# Designing a minibinder against NADH-quinone oxidoreductase subunit C

The starting design is an 87-residue helical minibinder that rests its second and third helices against NADH-quinone oxidoreductase subunit C from Bacteroidota. All structures and outcomes here are computed, not measured, and real binding may differ.

Target: MDNEALKQQITSWEPAAELVEEGSQFLNVIVTPDQLSALAEKLRNEEAMDFDYMFCLTCVDYPEHFMMVYHLRSMKHKHEMVLKARIDDKENPTVDTLCNIWRTAEYHEREVYDLFGIKFNNHPDLRRILLDEDWKGYPLRKDYVDPVNMISY

Starting design: SRLREALRAIRRAIERHPDPESETRQLFEKAFYLLVAYARSEDPERKRRARERIFEILYFFLDRNPDDPEALREVEEIIRALERALR

Structure prediction before any mutation:
Amino acid sequence: MDNEALKQQITSWEPAAELVEEGSQFLNVIVTPDQLSALAEKLRNEEAMDFDYMFCLTCVDYPEHFMMVYHLRSMKHKHEMVLKARIDDKENPTVDTLCNIWRTAEYHEREVYDLFGIKFNNHPDLRRILLDEDWKGYPLRKDYVDPVNMISY
Amino acid sequence: SRLREALRAIRRAIERHPDPESETRQLFEKAFYLLVAYARSEDPERKRRARERIFEILYFFLDRNPDDPEALREVEEIIRALERALR
């Protein structure tokens, strides 16, 4: 499928999704956390979509929200897209785990939890994976203050 | 030490990108804290994962950002510093 065909199909499944192509060769689809799991399952499981490979998972801290970013590819169809979830609640940022859809998400979600403090509902083992368990705070948040002595202030 | 030199190199790269919404700045901030995780961890598995993840995000950036030659040079310099430090 090309970007226009992907756009038409996704709009039919989730009319509220925000669809962006400007500034990227890949379709970007923005949903809310409550829309994420259902759309992700269709992207993985519908034969015409068959997005079987999630090859990048990141998070961005914007002034008024967090943005989860999932880079998806179909190895069969050779099409690619970017799925995004806008998390407006920065006090208690939460989104469903996608690790039942893409197994690779399990460890990438732990990384995002570790560095940003995003919680993933129903994640099988959500705990720090990089920083020490007693590390205070989430260093990739814009409001993070860290007197880390390794760098010598 | 070579590790401290790598940390300073990444911090300087962050400072060259003062816009907090810059994708390039965010890449370097992530690389910085992955290297801190590497340096502070006593767990060999966490150290290995941090090391692998640093190179993974930097090489992904090189693959996806061909139109910013200054950022590409910065990433390549950081990769070379990391290769010396994490040998």

On binder helix 2, Tyr33, Leu34, Val36 and Ala37 cover a largely hydrophobic target surface formed by Leu130, Trp135, Pro139 and Tyr144. Binder Lys30 and Arg53 both form salt bridges with target Glu111. Helix 3 reaches the target's 128–133 loop through Arg46, and target Phe55 through Phe60 and Arg64. This design serves as the current lead until a variant ranks higher, and only then are substitutions carried forward.

1. Arg46→Thr and Phe60→Ala change both ends of helix 3. Arg46 hydrogen-bonds to the target backbone at Arg128 and Leu131 and pairs with Glu133, while Phe60 rests on target Phe55 and Cys56. The variant ranks lower. Thr46 only grazes the loop, Ala60 makes no lasting contact, and the binder shifts. Either shortened side chain could be responsible.

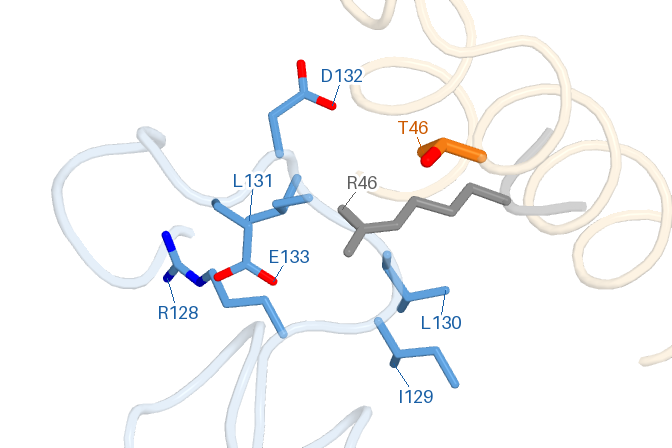
Arg46→Thr beside target residues Arg128 to Glu133, with the old side chain gray, the new one orange and the target blue. Each close-up shows one of several predicted models, with close polar atoms joined by dashes; the discussion ignores those that don't recur across predictions.

2. This variant combines Leu7→Asn, Glu21→Leu, Tyr33→Asn and Phe60→Trp. Leu7 has no consistent partner, whereas Glu21 touches target Tyr62, Tyr33 target Pro139 and Tyr144, and Phe60 target Phe55 and Cys56. Predicted binding is much weaker, and the binder cannot be placed reliably. Losing the ring at position 33 is one possible cause among several.

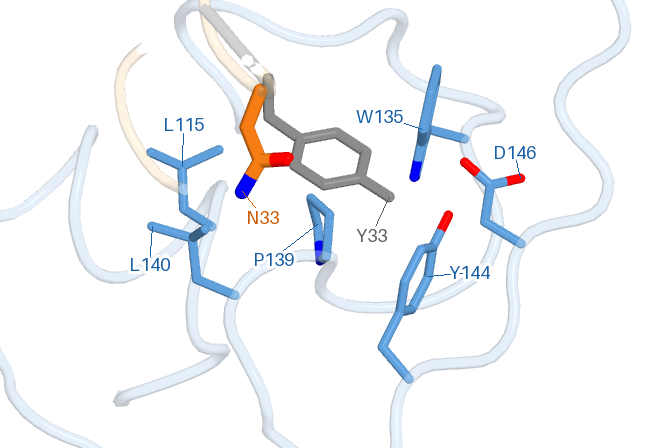
Tyr33→Asn, overlaid on the earlier pose, near target Trp135, Pro139 and Tyr144.

3. Arg46→Ser alone replaces the side chain that meets the target's loop backbone and Glu133. The substitution is computed to be unfavorable. Ser46 has no stable target contact, which suggests that this loop calls for arginine's reach and its charged, hydrogen-bonding tip.

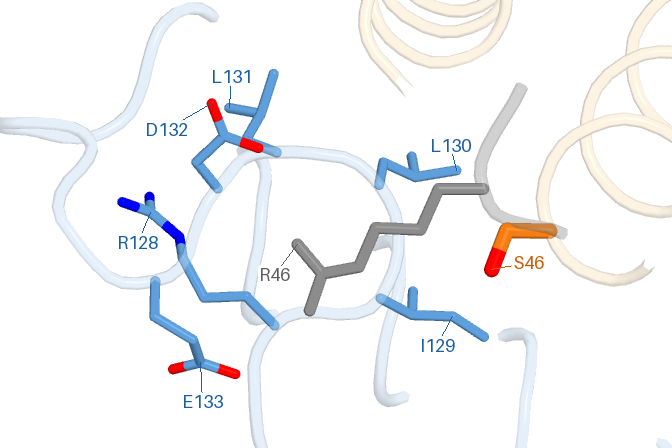
Arg46→Ser beside the target loop from Arg128 to Glu133.

4. Tyr33→Trp changes the helix 2 ring that lies against target Pro139 and Tyr144. It is predicted to strengthen binding, and the variant becomes the current lead. Trp33 keeps both partners and adds target Trp135 and Ile151, although binder Val36 and Phe32, respectively, lose touch with those residues. The larger indole probably fills this hydrophobic site more completely.

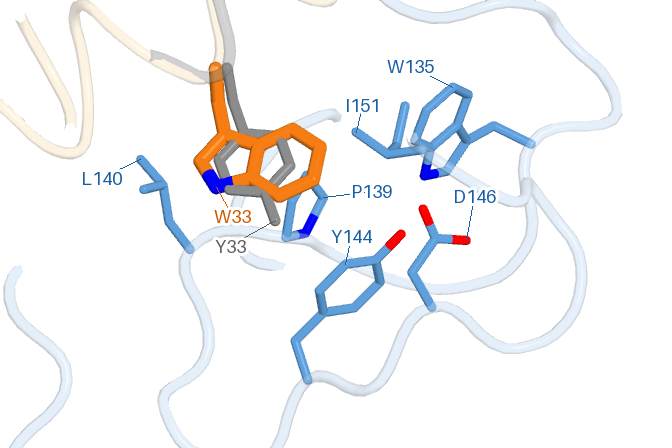
Tyr33→Trp among target Trp135, Pro139, Tyr144 and Ile151.

5. Arg40→Asn and Arg53→Gln exchange positive charges for amides. Arg40, on helix 2, lies against target Trp135 and Ile151, and Arg53, on helix 3, pairs with target Glu111. The variant underperforms in silico. Asn40 only brushes target Met150 and Ile151. Gln53 hydrogen-bonds to target His108 and still touches Glu111, but without a salt bridge. The new bond apparently does not offset the combined losses.

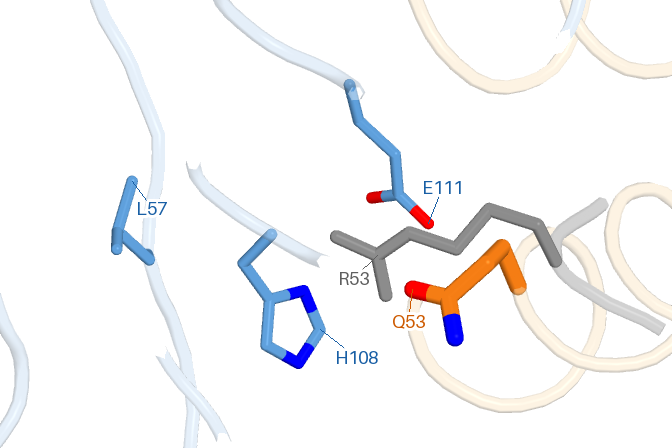
Arg53→Gln near target Leu57, His108 and Glu111.

6. Arg46→Lys and Arg49→Ala alter successive turns of helix 3, where Arg46 bonds to the target loop and Arg49 leans on its Ile129 and Leu130. The pair ranks far lower. Lys46 keeps the backbone bond to target Leu131 but loses the links to Arg128 and Glu133, and Ala49 scarcely reaches the loop. Lysine seems unable to reproduce arginine's network, though the alanine may share the cost.

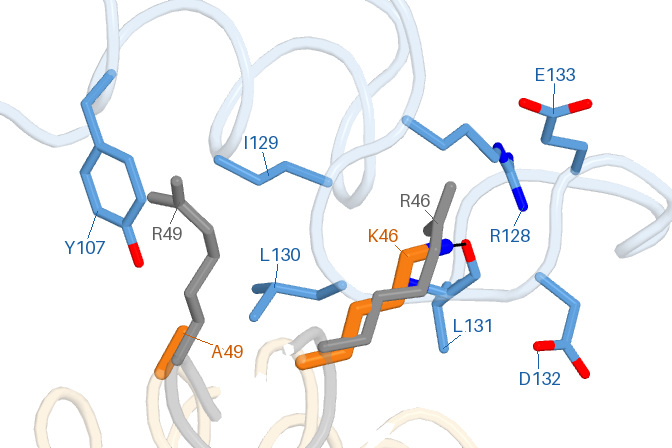
Arg46→Lys and Arg49→Ala with target Tyr107 and Arg128 to Glu133.

7. Arg11→Glu, Phe32→Lys, Trp33→Glu and Arg46→Glu span all three helices. Arg11 and Phe32 touch target Tyr153, Trp33 occupies the site beside target Trp135, and Arg46 pairs with target Glu133. The combination is computed to be strongly unfavorable, with no dependable binding arrangement. Plausible reasons include a charge in the hydrophobic site and an acid facing target Glu133.

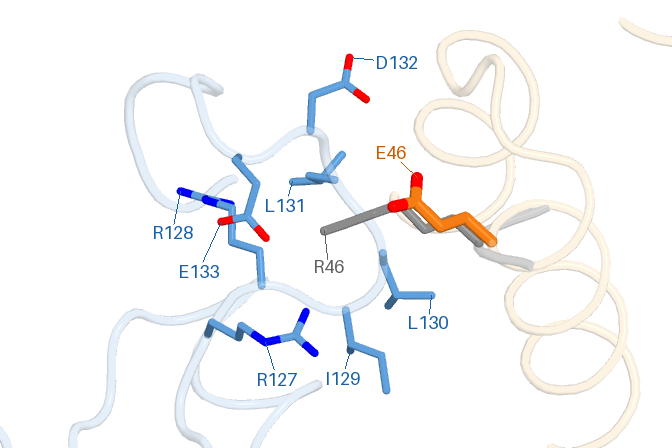
Arg46→Glu, overlaid on the earlier pose, beside target Arg127 to Glu133.

8. Lys30→Gln and Ala37→Glu both fall on helix 2. Lys30 pairs with target Glu111 and touches Leu140, while Ala37 sits against target Leu130. Predicted binding is far weaker, and the binder's position becomes uncertain. Glutamine cannot form the salt bridge, and glutamate may fit poorly against a leucine, but these effects cannot be separated.

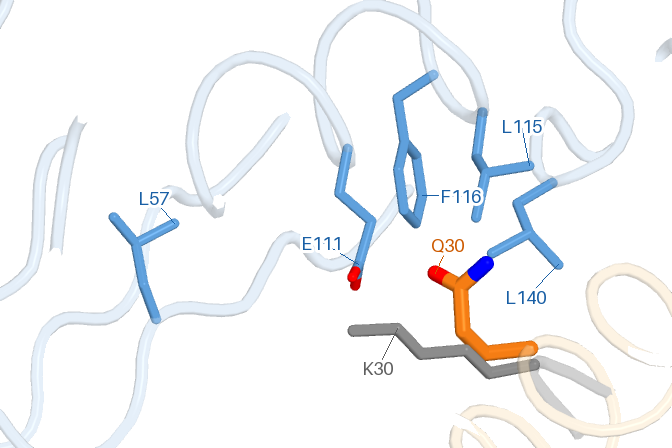
Lys30→Gln, overlaid on the earlier pose, near target Glu111, Leu115 and Leu140.

9. Glu29→Leu, Lys30→Leu, Arg40→His and Arg53→Gln come together. Glu29 grazes target Leu140, Arg40 covers target Trp135 and Ile151, and Lys30 and Arg53 pair with target Glu111. The variant underperforms badly in silico. Leu29 remains marginal, Leu30 touches target Leu140, His40 target Trp135, and Gln53 target Glu111. Some packing thus survives, but both salt bridges to Glu111 disappear, which likely contributes.

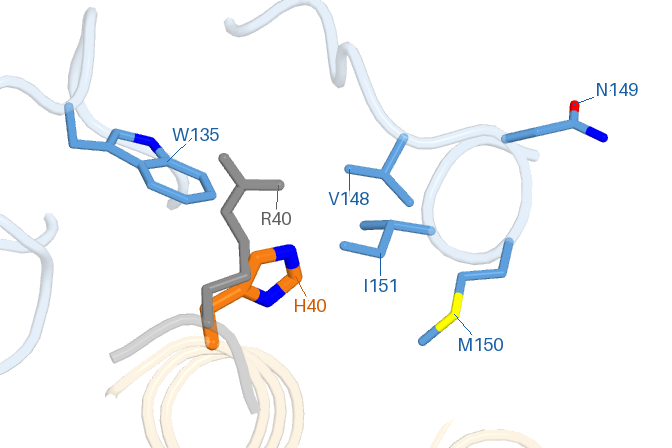
Arg40→His near target Trp135 and Val148 to Ile151.

10. Arg40→His is now paired with Arg49→Glu. Arg40 lies on target Trp135 and Ile151, and Arg49 on target Ile129 and Leu130. This is predicted to weaken binding greatly. His40 holds no persistent contact, and Glu49 merely skims target Tyr107. Lost packing may explain the drop, as may added negative charge near an acidic target loop.

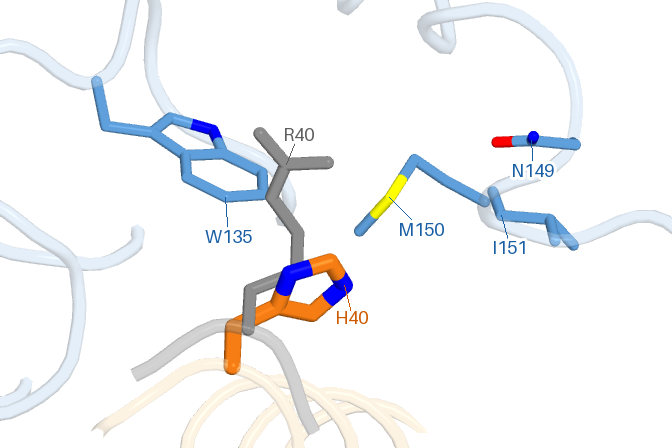
Arg40→His with target Trp135, Asn149, Met150 and Ile151.

11. Phe32→Leu and Leu34→Gln change helix 2 residues that touch target Tyr153 and Leu130, respectively. The variant ranks much lower. Leu32 hardly reaches target Ile151, while Gln34 stays on target Leu130 and hydrogen-bonds to Glu111. Binder Arg46 also loses part of its hold on the loop. A polar amide may suit this hydrophobic spot poorly despite its new bond, although the missing ring could matter too.

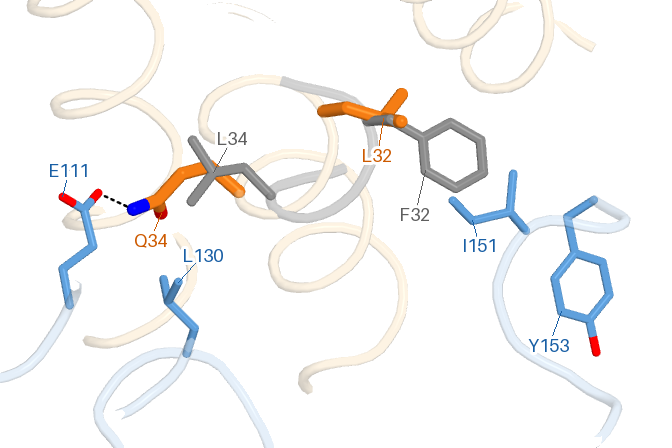
Leu34→Gln and Phe32→Leu with target Glu111, Leu130, Ile151 and Tyr153.

12. This variant carries Phe32→Tyr, Leu35→Ala, Arg49→Leu and Ala50→Ser. Phe32 touches target Tyr153, Leu35 has no regular partner, Arg49 lies on target Ile129 and Leu130, and Ala50 grazes that same leucine. It outperforms the current lead in silico, so all four substitutions are kept. Tyr32 meets target Ile151, while the other three make little or no contact. Binder Lys30 and Leu34 now reach target Leu115, and Trp33 reaches target Asp146, though Ala37 leaves target Leu130. Helix 2 may be better seated, but no single substitution can take the credit.

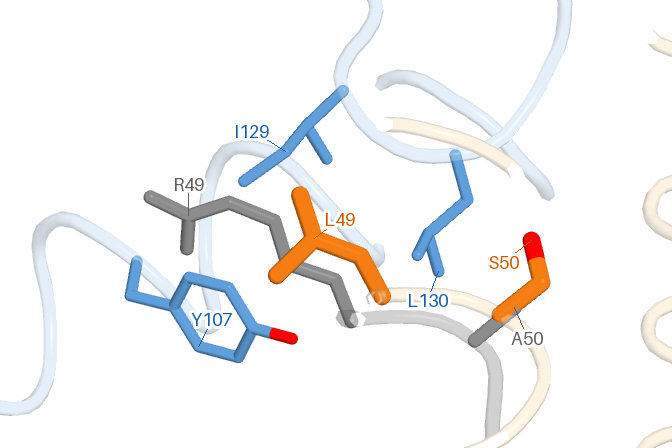
Arg49→Leu and Ala50→Ser near target Tyr107, Ile129 and Leu130.

13. Ala39→Glu and Ser50→Trp enlarge residues on helices 2 and 3 that lightly touch target Met150 and Leu130, respectively. The result is computed to be highly unfavorable. Glu39 finds no partner. Trp50 presses against target Ile129 and Leu130, but the binder moves and Trp33 loses target Tyr144. The added bulk may be displacing helix 2.

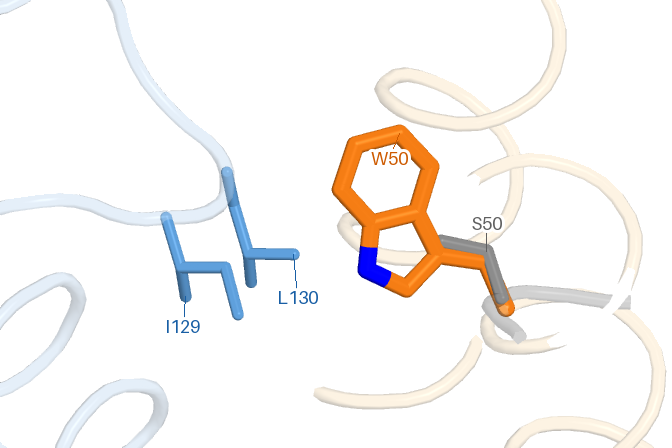
Ser50→Trp beside target Ile129 and Leu130, with the old binder overlaid on the new pose.

14. Tyr32→Trp and Phe60→Trp enlarge the rings touching target Ile151 and Phe55, respectively. Predicted binding is much weaker. Trp60 spreads over target Phe55, Cys56 and His71, but Trp32 loses contact, the binder shifts, and Leu34 leaves target Leu115. A local gain seems to come at the expense of the overall fit.

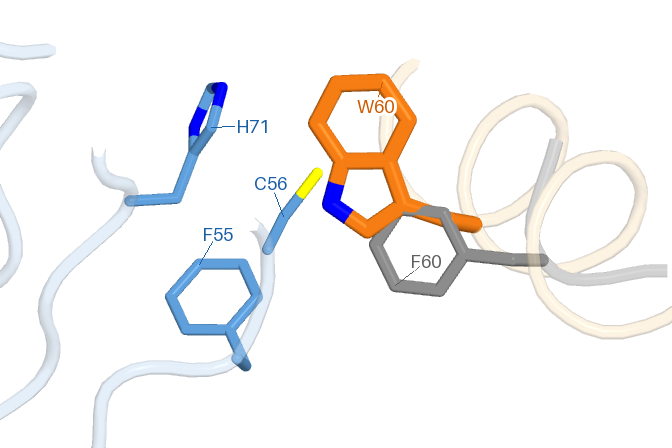
Phe60→Trp with target Phe55, Cys56 and His71.

15. Arg4→Met, Trp33→Gln, Arg46→Ser and Arg53→Glu are combined. Arg4, on helix 1, hydrogen-bonds to the backbone of target Tyr153, and Trp33 sits beside target Trp135. Arg46 engages the target loop, and Arg53 pairs with target Glu111. The variant ranks far lower, and no trustworthy placement emerges. Removing several anchors while pointing an acid at target Glu111 probably accounts for this.

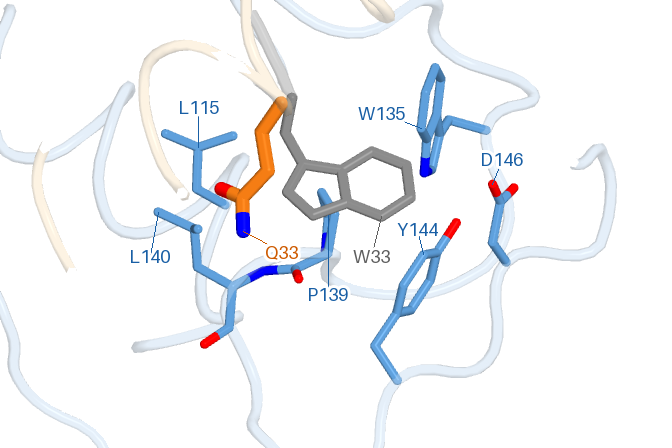
Trp33→Gln, overlaid on the earlier pose, among target Trp135, Pro139, Tyr144 and Asp146.

16. Gln26→Arg, on helix 2, and Glu42→Lys, in the following loop, replace residues that only brush target Val60 and Asp132, respectively. Predicted binding is stronger, and both substitutions join the current lead. Arg26 lies against target Val60. Lys42 forms a salt bridge with target Asp134, and its backbone hydrogen-bonds to target Asp132. Reversing the charge beside this acidic loop plausibly helps, although Arg26 may also contribute.

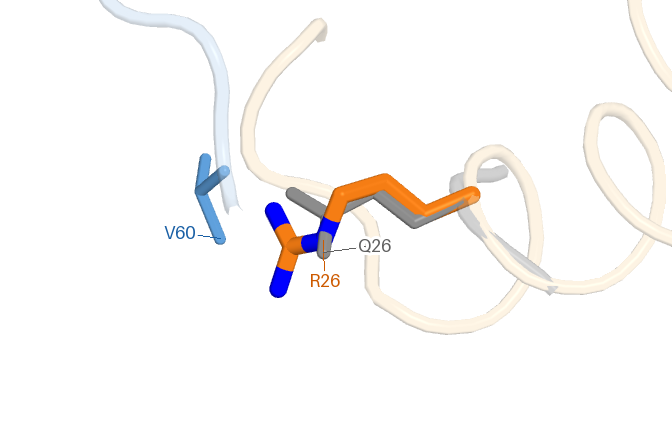
Gln26→Arg beside target Val60.

Variant 16 is the best overall and ranks far above the start, with a confidently predicted interface. It carries Gln26→Arg, Phe32→Tyr, Tyr33→Trp, Leu35→Ala, Glu42→Lys, Arg49→Leu and Ala50→Ser.

Final design: SRLREALRAIRRAIERHPDPESETRRLFEKAYWLAVAYARSKDPERKRLSRERIFEILYFFLDRNPDDPEALREVEEIIRALERALR

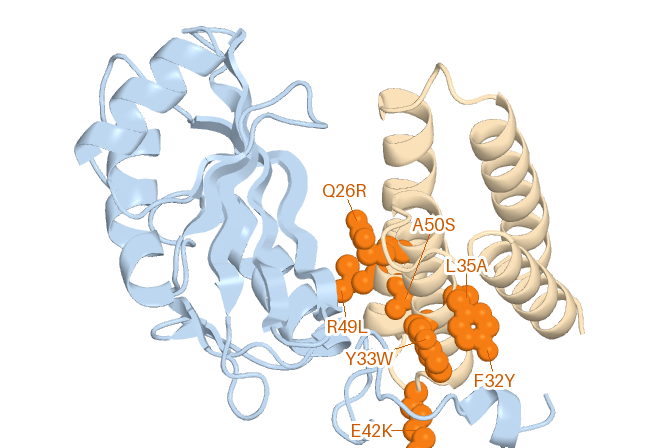
The final complex, with the target pale blue, the binder pale orange and side chains that differ from the start as orange spheres.

For this target, the predictions most clearly favor tryptophan at binder position 33, against target Trp135, Pro139 and Tyr144, and arginine at 46, bonding to the target's loop backbone and Glu133. Single substitutions support both. Less direct evidence from combined substitutions favors positive residues at binder positions 30 and 53 for target Glu111, and at 42 for target Asp134. It also favors keeping binder Leu34, Arg40 and Phe60 for packing, with arginine at 26, tyrosine at 32 and small residues at 37 and 50. The predictions disfavor variants that turn acids toward the target's acidic patches, put polar groups at binder positions 33 or 34, or add bulk that gains local contacts while moving the whole binder.